# Antibody replacements against alanine dehydrogenase

The target is bacterial alanine dehydrogenase: MKIGVPKEIKDKENRVALTPAGARALVEAGHEVLVQGGAGLGSGFLDTEYLAAGARSVGVEEAWDAELVLKVKNPSNRNMAI

The starting Fv, numbered sequentially along each chain: VH: EVQLVESGGGLVQPGGSLRLSCAASGFTSKVLIIHWVRQAPGKGLEWVGWINLEEGITDYADSVKGRFTISADTSKNTAYLQMNSLRAEDTAVYYCARLLGEDHYWGQGTLVTVSS VL: DIQMTQSPSSLSASVGDRVTITCRASQDVLGVLAWYQQKPGKAPKLLIYSVSNLKSGVPSRFSGSGSGTDFTLTISSLQPEDFATYYCQQSFIDPYTFGQGTKVEIK

This is the structural model for those sequences.
């Protein structure tokens, strides 16, 4: 399954929906993990850490075009796109 | 057939405003991100910004932040570029585009001229 | 912001020549790089995406290579229809920036 992790754009949002450790777990489970460039930087996760976990770096369009899109969970919900 | 069509270009004075439209048709994907890219006469391509039509999420180039706003009407599958406080250097052909992998679609472009 | 610098800004070559255009990014773009061809009065046309993947329908004389910050578009045997301006673009981190363009003229 293609799983996309877009960069959070909201002002002052520094979190990311998926850590490099989480990305490794999904890749090891047989998923293709697509992380938008810079998505983890606000949380201190480098793009190279996601690559080392087996994810791909992608642009905004591929991150959103995935079968499942992971977004930061706000107090009210988590967005999904399929 | 997949199509992107820009409209709304024209002549405007410095300090003026103009709204461009990008009507999308024939796209089957549920997520549609539209980029605005401009090209000044005789110059190269400059990315202006993008919108995710369904989510309303946008981002902008520094050269237009605070002056340009991208919005969408999802019922019309249309993106808009609202341009305020226009300057001579904003004179360009404005394209809207979908730039996903090898699925690239560009409109024909619409000319904006900012001149006294 | 990631700046994209193309070299040369223009060139003239004969039909049949091998043409090489380079693109340098100010920082690593992790392979999220495309090449476009633009003819006068037309919108840009994708040639290559993800550094080296040839778009369906683009002639095999076009190829892309590179990694990190340095990328190359090659036309192995220049044809008259290849007269155009060529742009690289990174889509790794916004703002998504283009190179300044390389104009290819046929002698």
């Amino acid at each position: 399954m293609k799983i996309g992790v877009p960069k959070e754009i909201k002002d002052k949002e520094n979190r990311v929906a998926l850590t490099p450790a989480g990305a490794r777990a999904l890749v090891e489970a047989g998923h293709e993990v697509l992380v938008q460039g810079g998505a983890g930087l606000g949380s201190g996760f480098l793009d190279t850490e996601y690559l080392a976990a087996g994810a791909r770096s992608v642009g905004v369009e591929e991150a959103w075009d995935a079968e499942l899109v992971l977004k930061v969970k706000n107090p009210s919900n988590r967005n999904m796109a399929i | 057939e997949v199509q992107l069509v820009e409209s709304g270009g024209g002549l405007v004075q410095p300090g003026g405003s103009l709204r461009l439209s990008c009507a999308a048709s024939g796209f089957t994907s549920k997520v549609l991100i539209i980029h605005w890219v401009r090209q000044a006469p005789g110059k190269g391509l400059e990315w202006v910004g993008w919108i995710n039509l369904e989510e309303g999420i946008t981002d902008y180039a520094d050269s237009v932040k605070g002056r340009f706003t991208i919005s969408a009407d999802t019922s019309k599958n249309t993106a808009y570029l609202q341009m305020n406080s226009l300057r001579a250097e904003d004179t360009a052909v404005y394209y809207c585009a979908r730039l996903l992998g090898e699925d690239h679609y560009w409109g024909q472009g619409t000319l904006v001229t900012v001149s006294s | 912001d990631i700046q994209m610098t193309q070299s040369p800004s223009s060139l003239s070559a004969s039909v049949g020549d091998r043409v090489t255009i380079t693109c340098r990014a100010s920082q690593d773009v992790l392979g999220v790089l495309a090449w476009y061809q633009q003819k006068p009065g037309k919108a840009p046309k994708l040639l290559i995406y993800s550094v080296s993947n040839l778009k369906s329908g683009v002639p095999s004389r076009f190829s892309g290579s590179g990694s990190g910050t340095d990328f190359t578009l090659t036309i192995s045997s220049l044809q008259p229809e290849d007269f155009a301006t060529y742009y690289c673009q990174q889509s790794f981190i916004d703002p998504y920036t283009f190179g300044q363009g390389t104009k290819v003229e046929i002698k």

All structures and binding outcomes here are computed predictions, not measurements.

## Glutamine at VL 92

Up, down or flat: how does glutamine in place of VL Phe92 affect predicted binding?

Prediction: Up. In CDR-L3, phenylalanine packs against target Gly37, Asp47 and Ser57. Glutamine hydrogen-bonds to the latter two, suggesting that this polar patch prefers a polar partner. This mutant becomes the running best.

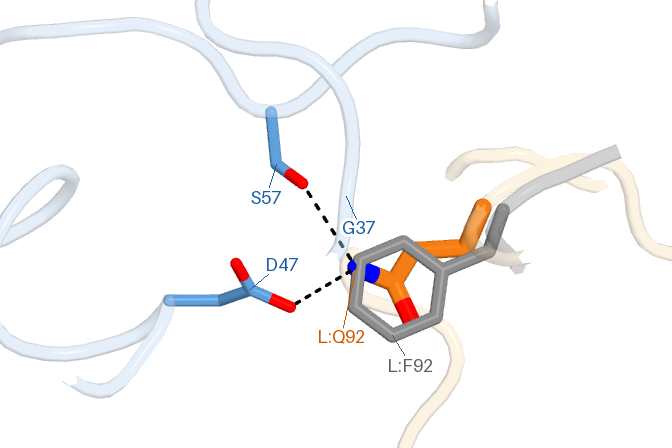
Glutamine (orange) replaces VL Phe92 (gray) beside target Gly37, Asp47 and Ser57 (blue). In every panel, a dashed line is a polar contact in that particular model; the discussion ignores those that don't recur across predictions.

## Isoleucine at VH 31, threonine at VH 33

Do isoleucine in place of VH Val31 and threonine in place of VH Ile33 make the modelled binder stickier?

Prediction: No, less sticky. Both CDR-H1 positions lose target Trp64. Threonine keeps target Glu61 but loses Val60, so reduced hydrophobic cover is a plausible cause.

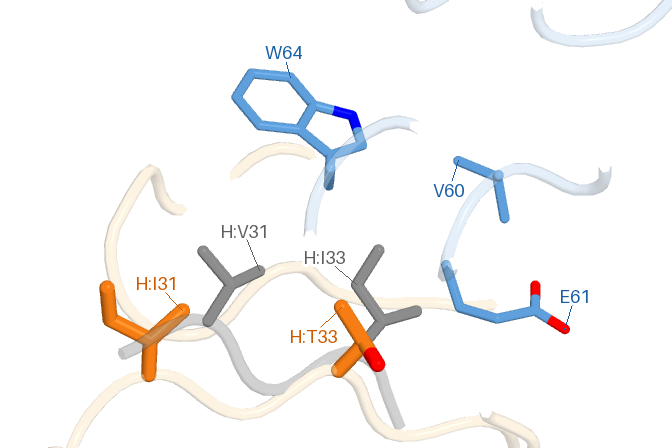
VH Ile31 and Thr33 with target Val60, Glu61 and Trp64.

## Tyrosine at VH 52, histidine at VH 100

If the running best acquires tyrosine in place of VH Asn52 and histidine in place of VH Leu100, which way should binding move?

Prediction: Downward, most likely. Tyrosine packs on target Trp64, which asparagine only grazes. In CDR-H3, leucine lies against target Glu61, Glu62 and Asp65; histidine adds hydrogen bonds but abandons Glu62, possibly the greater loss.

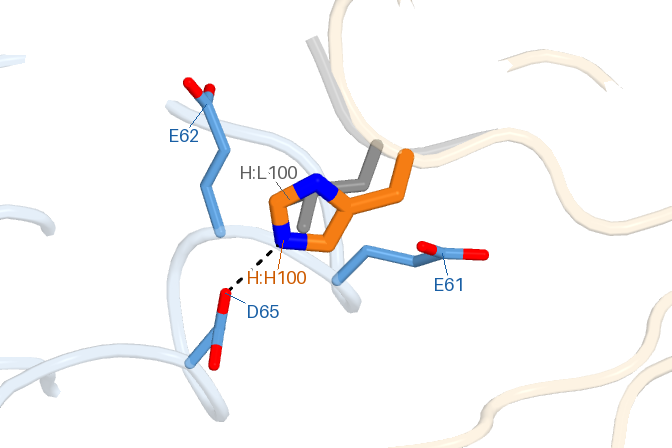
VH His100 with target Glu61, Glu62 and Asp65.

## Glutamine at VH 54, arginine at VL 50, leucine at VL 93

What is the predicted impact of glutamine in place of VH Glu54, arginine in place of VL Ser50 and leucine in place of VL Ile93?

Prediction: Binding strength increases. Where serine makes no lasting contact, the CDR-L2 arginine forms a salt bridge with target Glu62 and hydrogen-bonds to the Ser57 backbone, despite nearby Arg56. Glutamine merely brushes target Arg78, and leucine keeps Gly37 while losing Gly38. Credit cannot be divided, and all three join the running best.

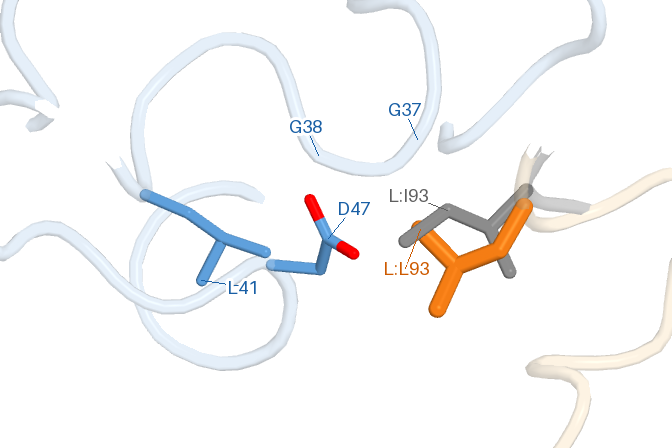
VL Leu93 with target Gly37, Gly38, Leu41 and Asp47.

## Isoleucine at VH 50, arginine at VH 100, tyrosine at VL 92

Does predicted binding go up, down or stay flat with isoleucine in place of VH Trp50, arginine in place of VH Leu100 and tyrosine in place of VL Gln92?

Prediction: Down. Isoleucine keeps target Val60 but loses Ile9. Arginine pairs with target Asp65 while leaving Glu61 and Glu62, and tyrosine hydrogen-bonds to Asp47 but no longer Ser57. Any of these losses could matter.

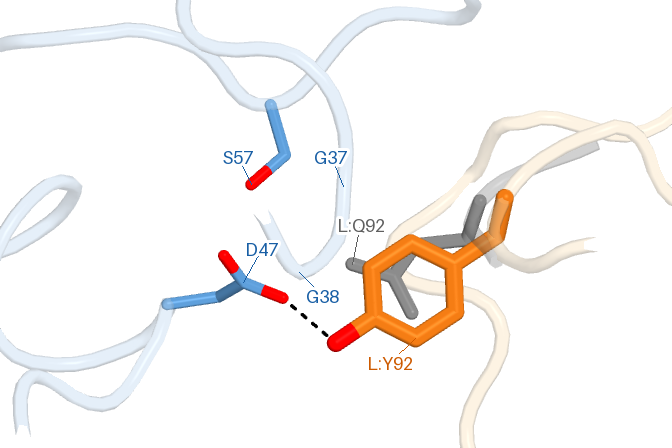
VL Tyr92 with target Gly37, Gly38, Asp47 and Ser57.

## Alanine at VH 99, glutamate at VL 91

Is the modelled binder stickier with alanine in place of VH Leu99 and glutamate in place of VL Ser91?

Prediction: No, less sticky. Alanine gains a backbone hydrogen bond to target Glu61, but VL Tyr96 loses that residue. Glutamate, like serine, only skims target Val58 and Gly59, and its charge may suit this acidic neighbourhood poorly.

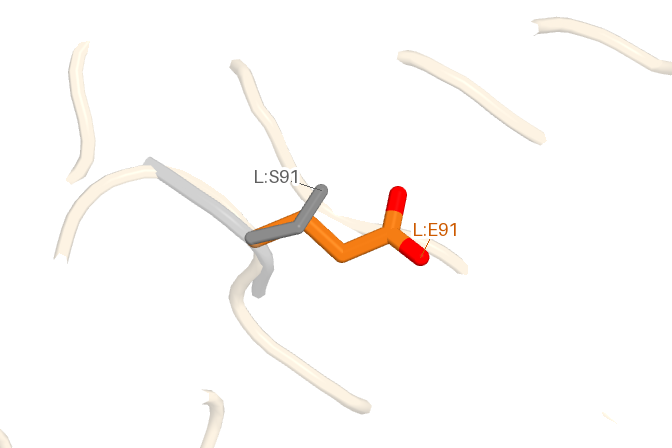
VL Glu91, with no target residue close enough to draw.

## Leucine at VH 57, lysine at VL 91

Given leucine in place of VH Ile57 and lysine in place of VL Ser91, where is binding expected to move?

Prediction: Upward, most likely. Leucine keeps target Ile9 and loses Trp64. Lysine reaches beyond serine to form salt bridges with target Glu61 and Glu62, displacing VL Arg50 from the latter. The backbones of VH Leu99 and Gly101 also engage these glutamates. Charge pairing plausibly helps, and both replacements enter the running best.

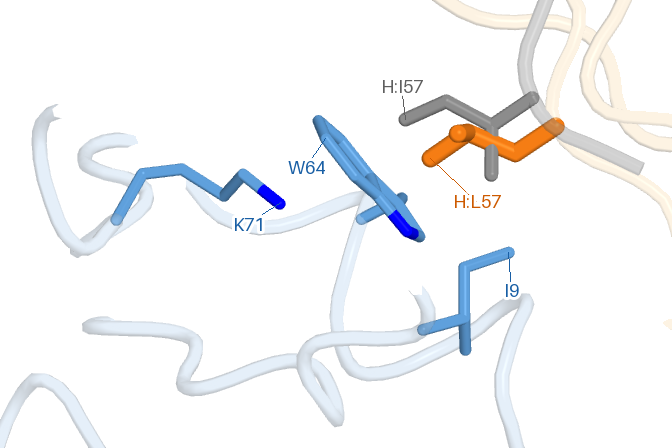
VH Leu57 with target Ile9, Trp64 and Lys71.

## Histidine at VH 100

What does histidine in place of VH Leu100, on its own, do to predicted binding strength?

Prediction: It decreases. Histidine hydrogen-bonds to target Asp65 but again loses Glu62. Leucine's broader packing seems more valuable: even acidic side chains offer carbon stems to lean on.

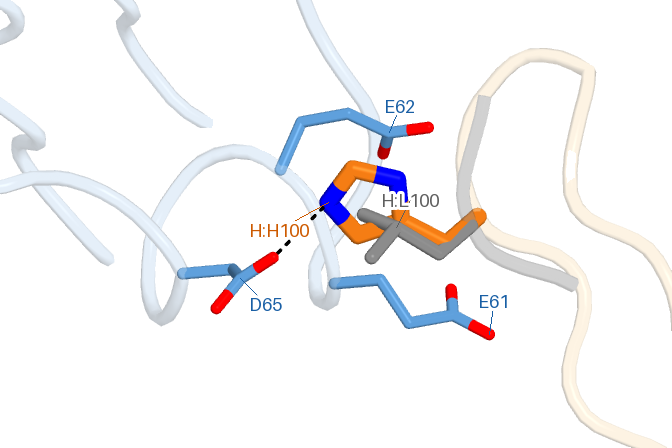
VH His100 beside target Glu61, Glu62 and Asp65.

## Glutamine at VH 55, proline at VH 100

Up, down or flat for predicted binding: glutamine in place of VH Glu55 and proline in place of VH Leu100?

Prediction: Down. Glutamine preserves the packing on target Trp64, while compact proline keeps Glu61 but loses Glu62 and Asp65. New salt bridges from VH Arg98 apparently cannot compensate.

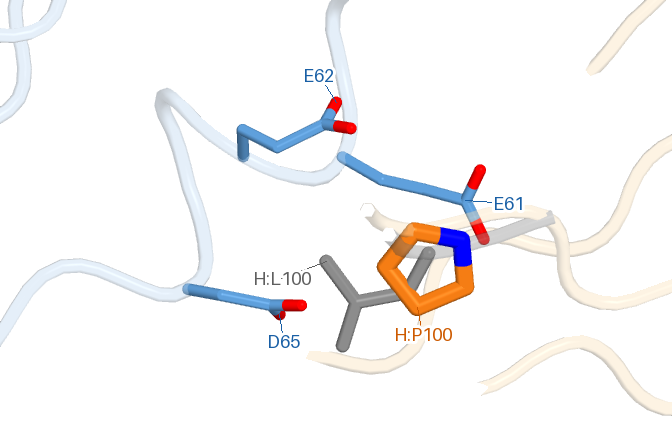
VH Pro100 with target Glu61, Glu62 and Asp65.

## Aspartate at VL 96

Does aspartate in place of VL Tyr96 make the modelled binder stickier?

Prediction: No, less sticky. This CDR-L3 tyrosine packs against target Val60 and hydrogen-bonds to its backbone. Aspartate does neither and brings negative charge near target Glu61, where repulsion probably adds to the cost.

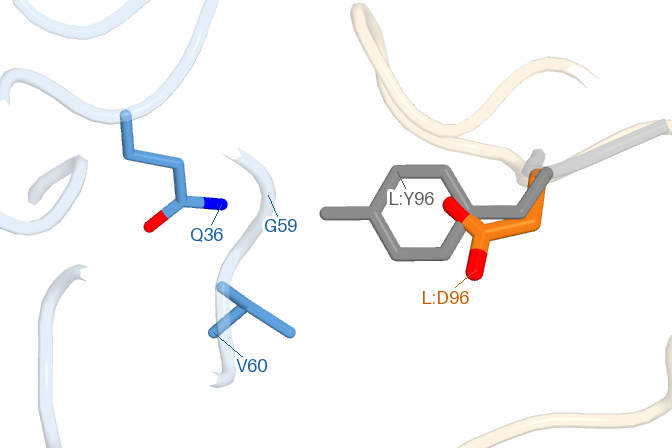
VL Asp96 with target Gln36, Gly59 and Val60.

## Tyrosine at VH 57, phenylalanine at VL 96

Suppose the running best gains tyrosine in place of VH Leu57 and phenylalanine in place of VL Tyr96: which way should binding move?

Prediction: Downward, most likely. The new tyrosine extends beyond target Ile9 to Trp64 and Lys71. Phenylalanine still covers target Val60 but lacks the hydroxyl that bonds to its backbone, which may outweigh the added packing.

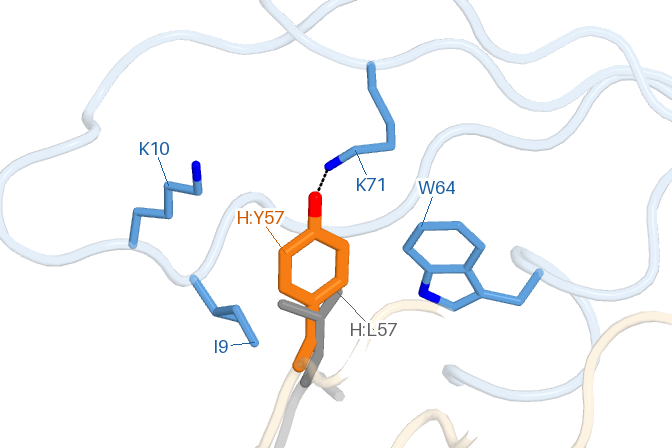
VH Tyr57 with target Ile9, Lys10, Trp64 and Lys71.

## Glutamine at VH 33, serine at VL 30

What is the predicted impact of glutamine in place of VH Ile33 and serine in place of VL Leu30?

Prediction: Binding strength decreases sharply. Isoleucine covers target Val60, Glu61 and Trp64, and the CDR-L1 leucine covers Asp47, Leu51 and Ser57. The mutant has no reliably modelled pose, so blaming the loss of these hydrophobic anchors remains an inference.

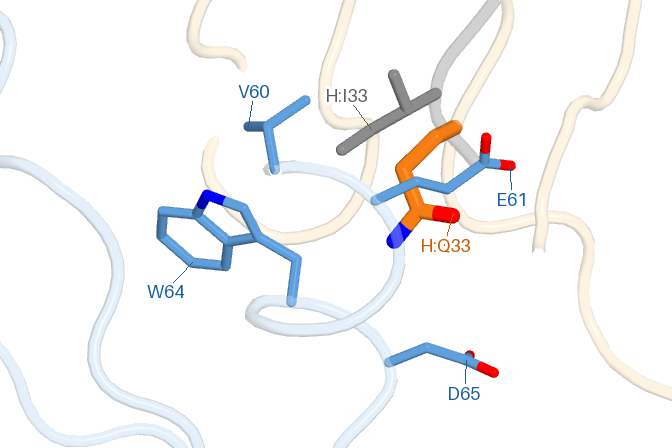
VH Gln33 with target Val60, Glu61, Trp64 and Asp65, in an uncertain pose.

## Aspartate at VH 101

Up, down or flat: how does aspartate in place of VH Gly101 affect predicted binding?

Prediction: Flat. The backbone hydrogen bond to target Glu62 survives despite the like charges. VL Lys91 loses its bridge to target Glu61 while VH Arg98 gains one to Asp65, perhaps an even trade. The running best keeps glycine.

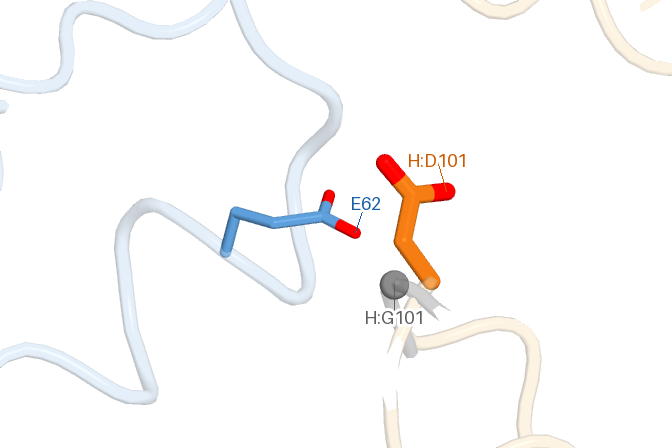
VH Asp101 with target Glu62.

## Leucine at VH 33, phenylalanine at VH 50

Do leucine in place of VH Ile33 and phenylalanine in place of VH Trp50 make the modelled binder stickier?

Prediction: No, less sticky. Leucine still touches target Val60, Glu61 and Trp64, and phenylalanine retains Val60. Only VH Leu99's backbone bond to Glu61 disappears, so the contacts explain little.

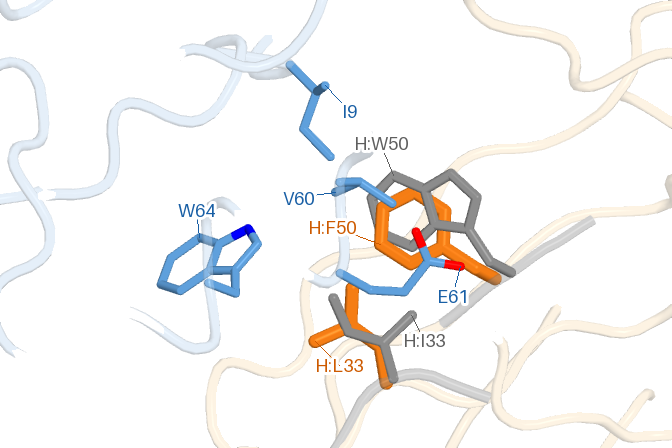
VH Leu33 and Phe50 with target Ile9, Val60, Glu61 and Trp64.

## Methionine at VH 50, serine at VL 50

With methionine in place of VH Trp50 and serine in place of VL Arg50, where is binding expected to move?

Prediction: Downward, most likely. Methionine leaves target Val60 and only brushes Ile9. Serine loses arginine's packing on target Arg56 and its bond to the Ser57 backbone. Either loss could be responsible.

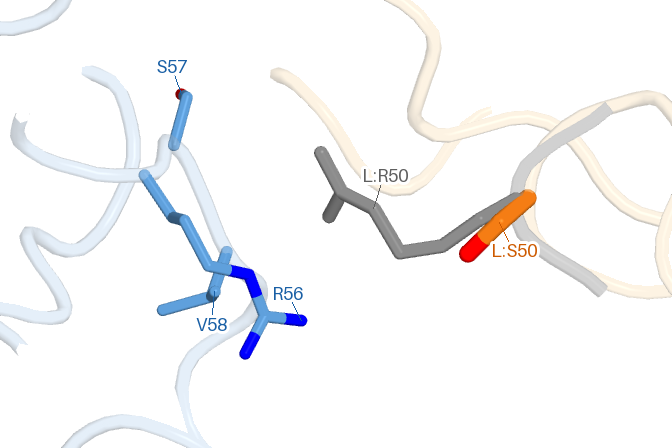
VL Ser50 with target Arg56, Ser57 and Val58.

## Leucine at VH 52, histidine at VH 100, aspartate at VH 104

How does predicted binding respond to leucine in place of VH Asn52, histidine in place of VH Leu100 and aspartate in place of VH His104?

Prediction: Binding strength decreases greatly. Leucine gains packing on target Trp64, but histidine holds only Asp65, and VH Gly101 releases Glu62. Position 104 makes no steady contact either way, so the size of the drop is only partly explained.

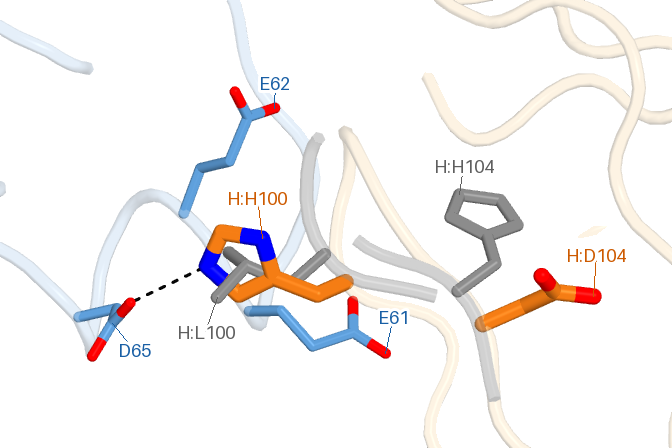
VH His100 and Asp104 with target Glu61, Glu62 and Asp65.

## Asparagine at VL 91

Does predicted binding go up, down or stay flat with asparagine in place of VL Lys91?

Prediction: Down. Short, neutral asparagine grazes target Val58 and Gly59 and forfeits the bridges to Glu61 and Glu62. Although VL Arg50 regains Glu62, this lone replacement supports a real role for lysine in the model.

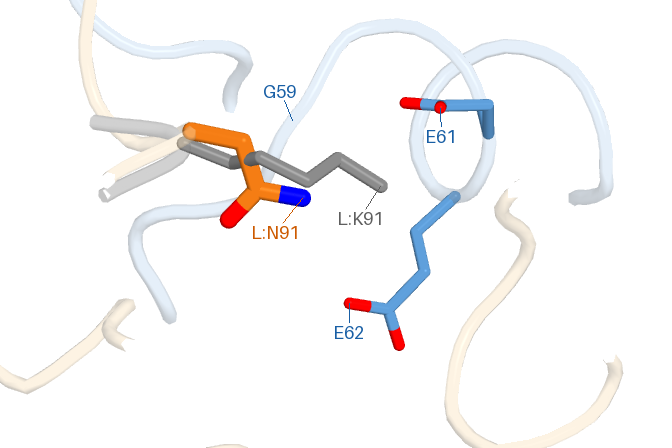
VL Asn91 with target Gly59, Glu61 and Glu62.

## Tyrosine at VH 33

Does tyrosine in place of VH Ile33 make the modelled binder stickier?

Prediction: No, far less sticky. Tyrosine keeps target Val60, Glu61 and Trp64 and even hydrogen-bonds to Trp64, while VL Arg50 loses its bond to Ser57. The contacts hardly account for such a fall; the ring may simply fit poorly.

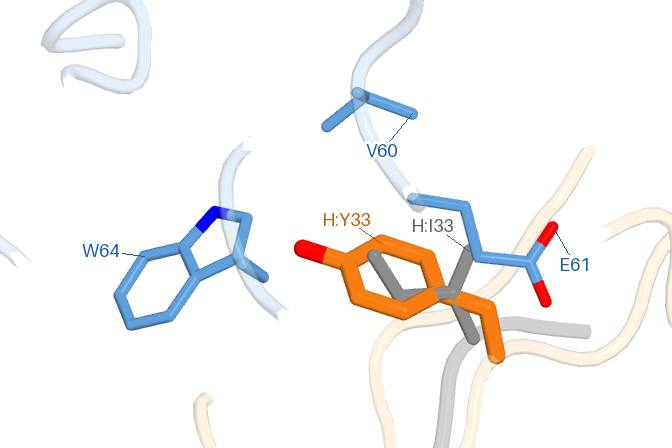
VH Tyr33 with target Val60, Glu61 and Trp64.

## What this target wants

The best design carries VH Gln54 and Leu57 with VL Arg50, Lys91, Gln92 and Leu93. Its modelled interface is confident, and it is predicted to bind far better than the start.

Its sequence: VH: EVQLVESGGGLVQPGGSLRLSCAASGFTSKVLIIHWVRQAPGKGLEWVGWINLQEGLTDYADSVKGRFTISADTSKNTAYLQMNSLRAEDTAVYYCARLLGEDHYWGQGTLVTVSS VL: DIQMTQSPSSLSASVGDRVTITCRASQDVLGVLAWYQQKPGKAPKLLIYRVSNLKSGVPSRFSGSGSGTDFTLTISSLQPEDFATYYCQQKQLDPYTFGQGTKVEIK

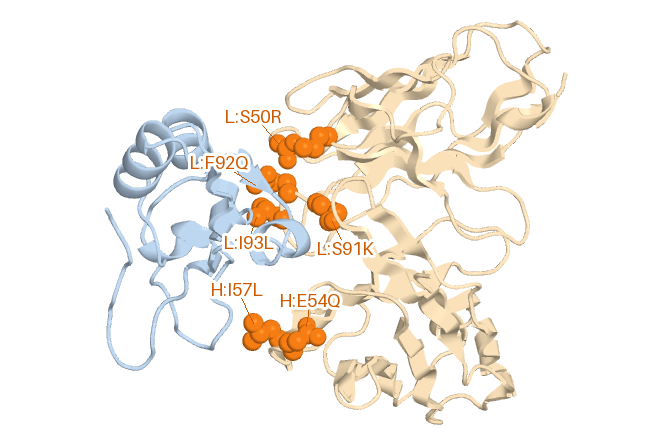
The final complex, with target pale blue, binder pale orange and changed side chains as orange spheres.

The predictions favor hydrophobic cover on the target helix bearing Val60, Glu61 and Trp64: isoleucine at VH 33, tryptophan at VH 50 and leucine at VH 100, with tyrosine at VL 96 also bonding to the Val60 backbone. They favor a long, positive side chain at VL 91 for target Glu61 and Glu62, and glutamine at VL 92 for Asp47 and Ser57. VL Leu30 and Arg50 also support the interface, though neither is tested alone.

They disfavor acidic residues at VL 91 and 96, a bulky ring at VH 33, and trading VH Leu100's packing for a polar bond to target Asp65.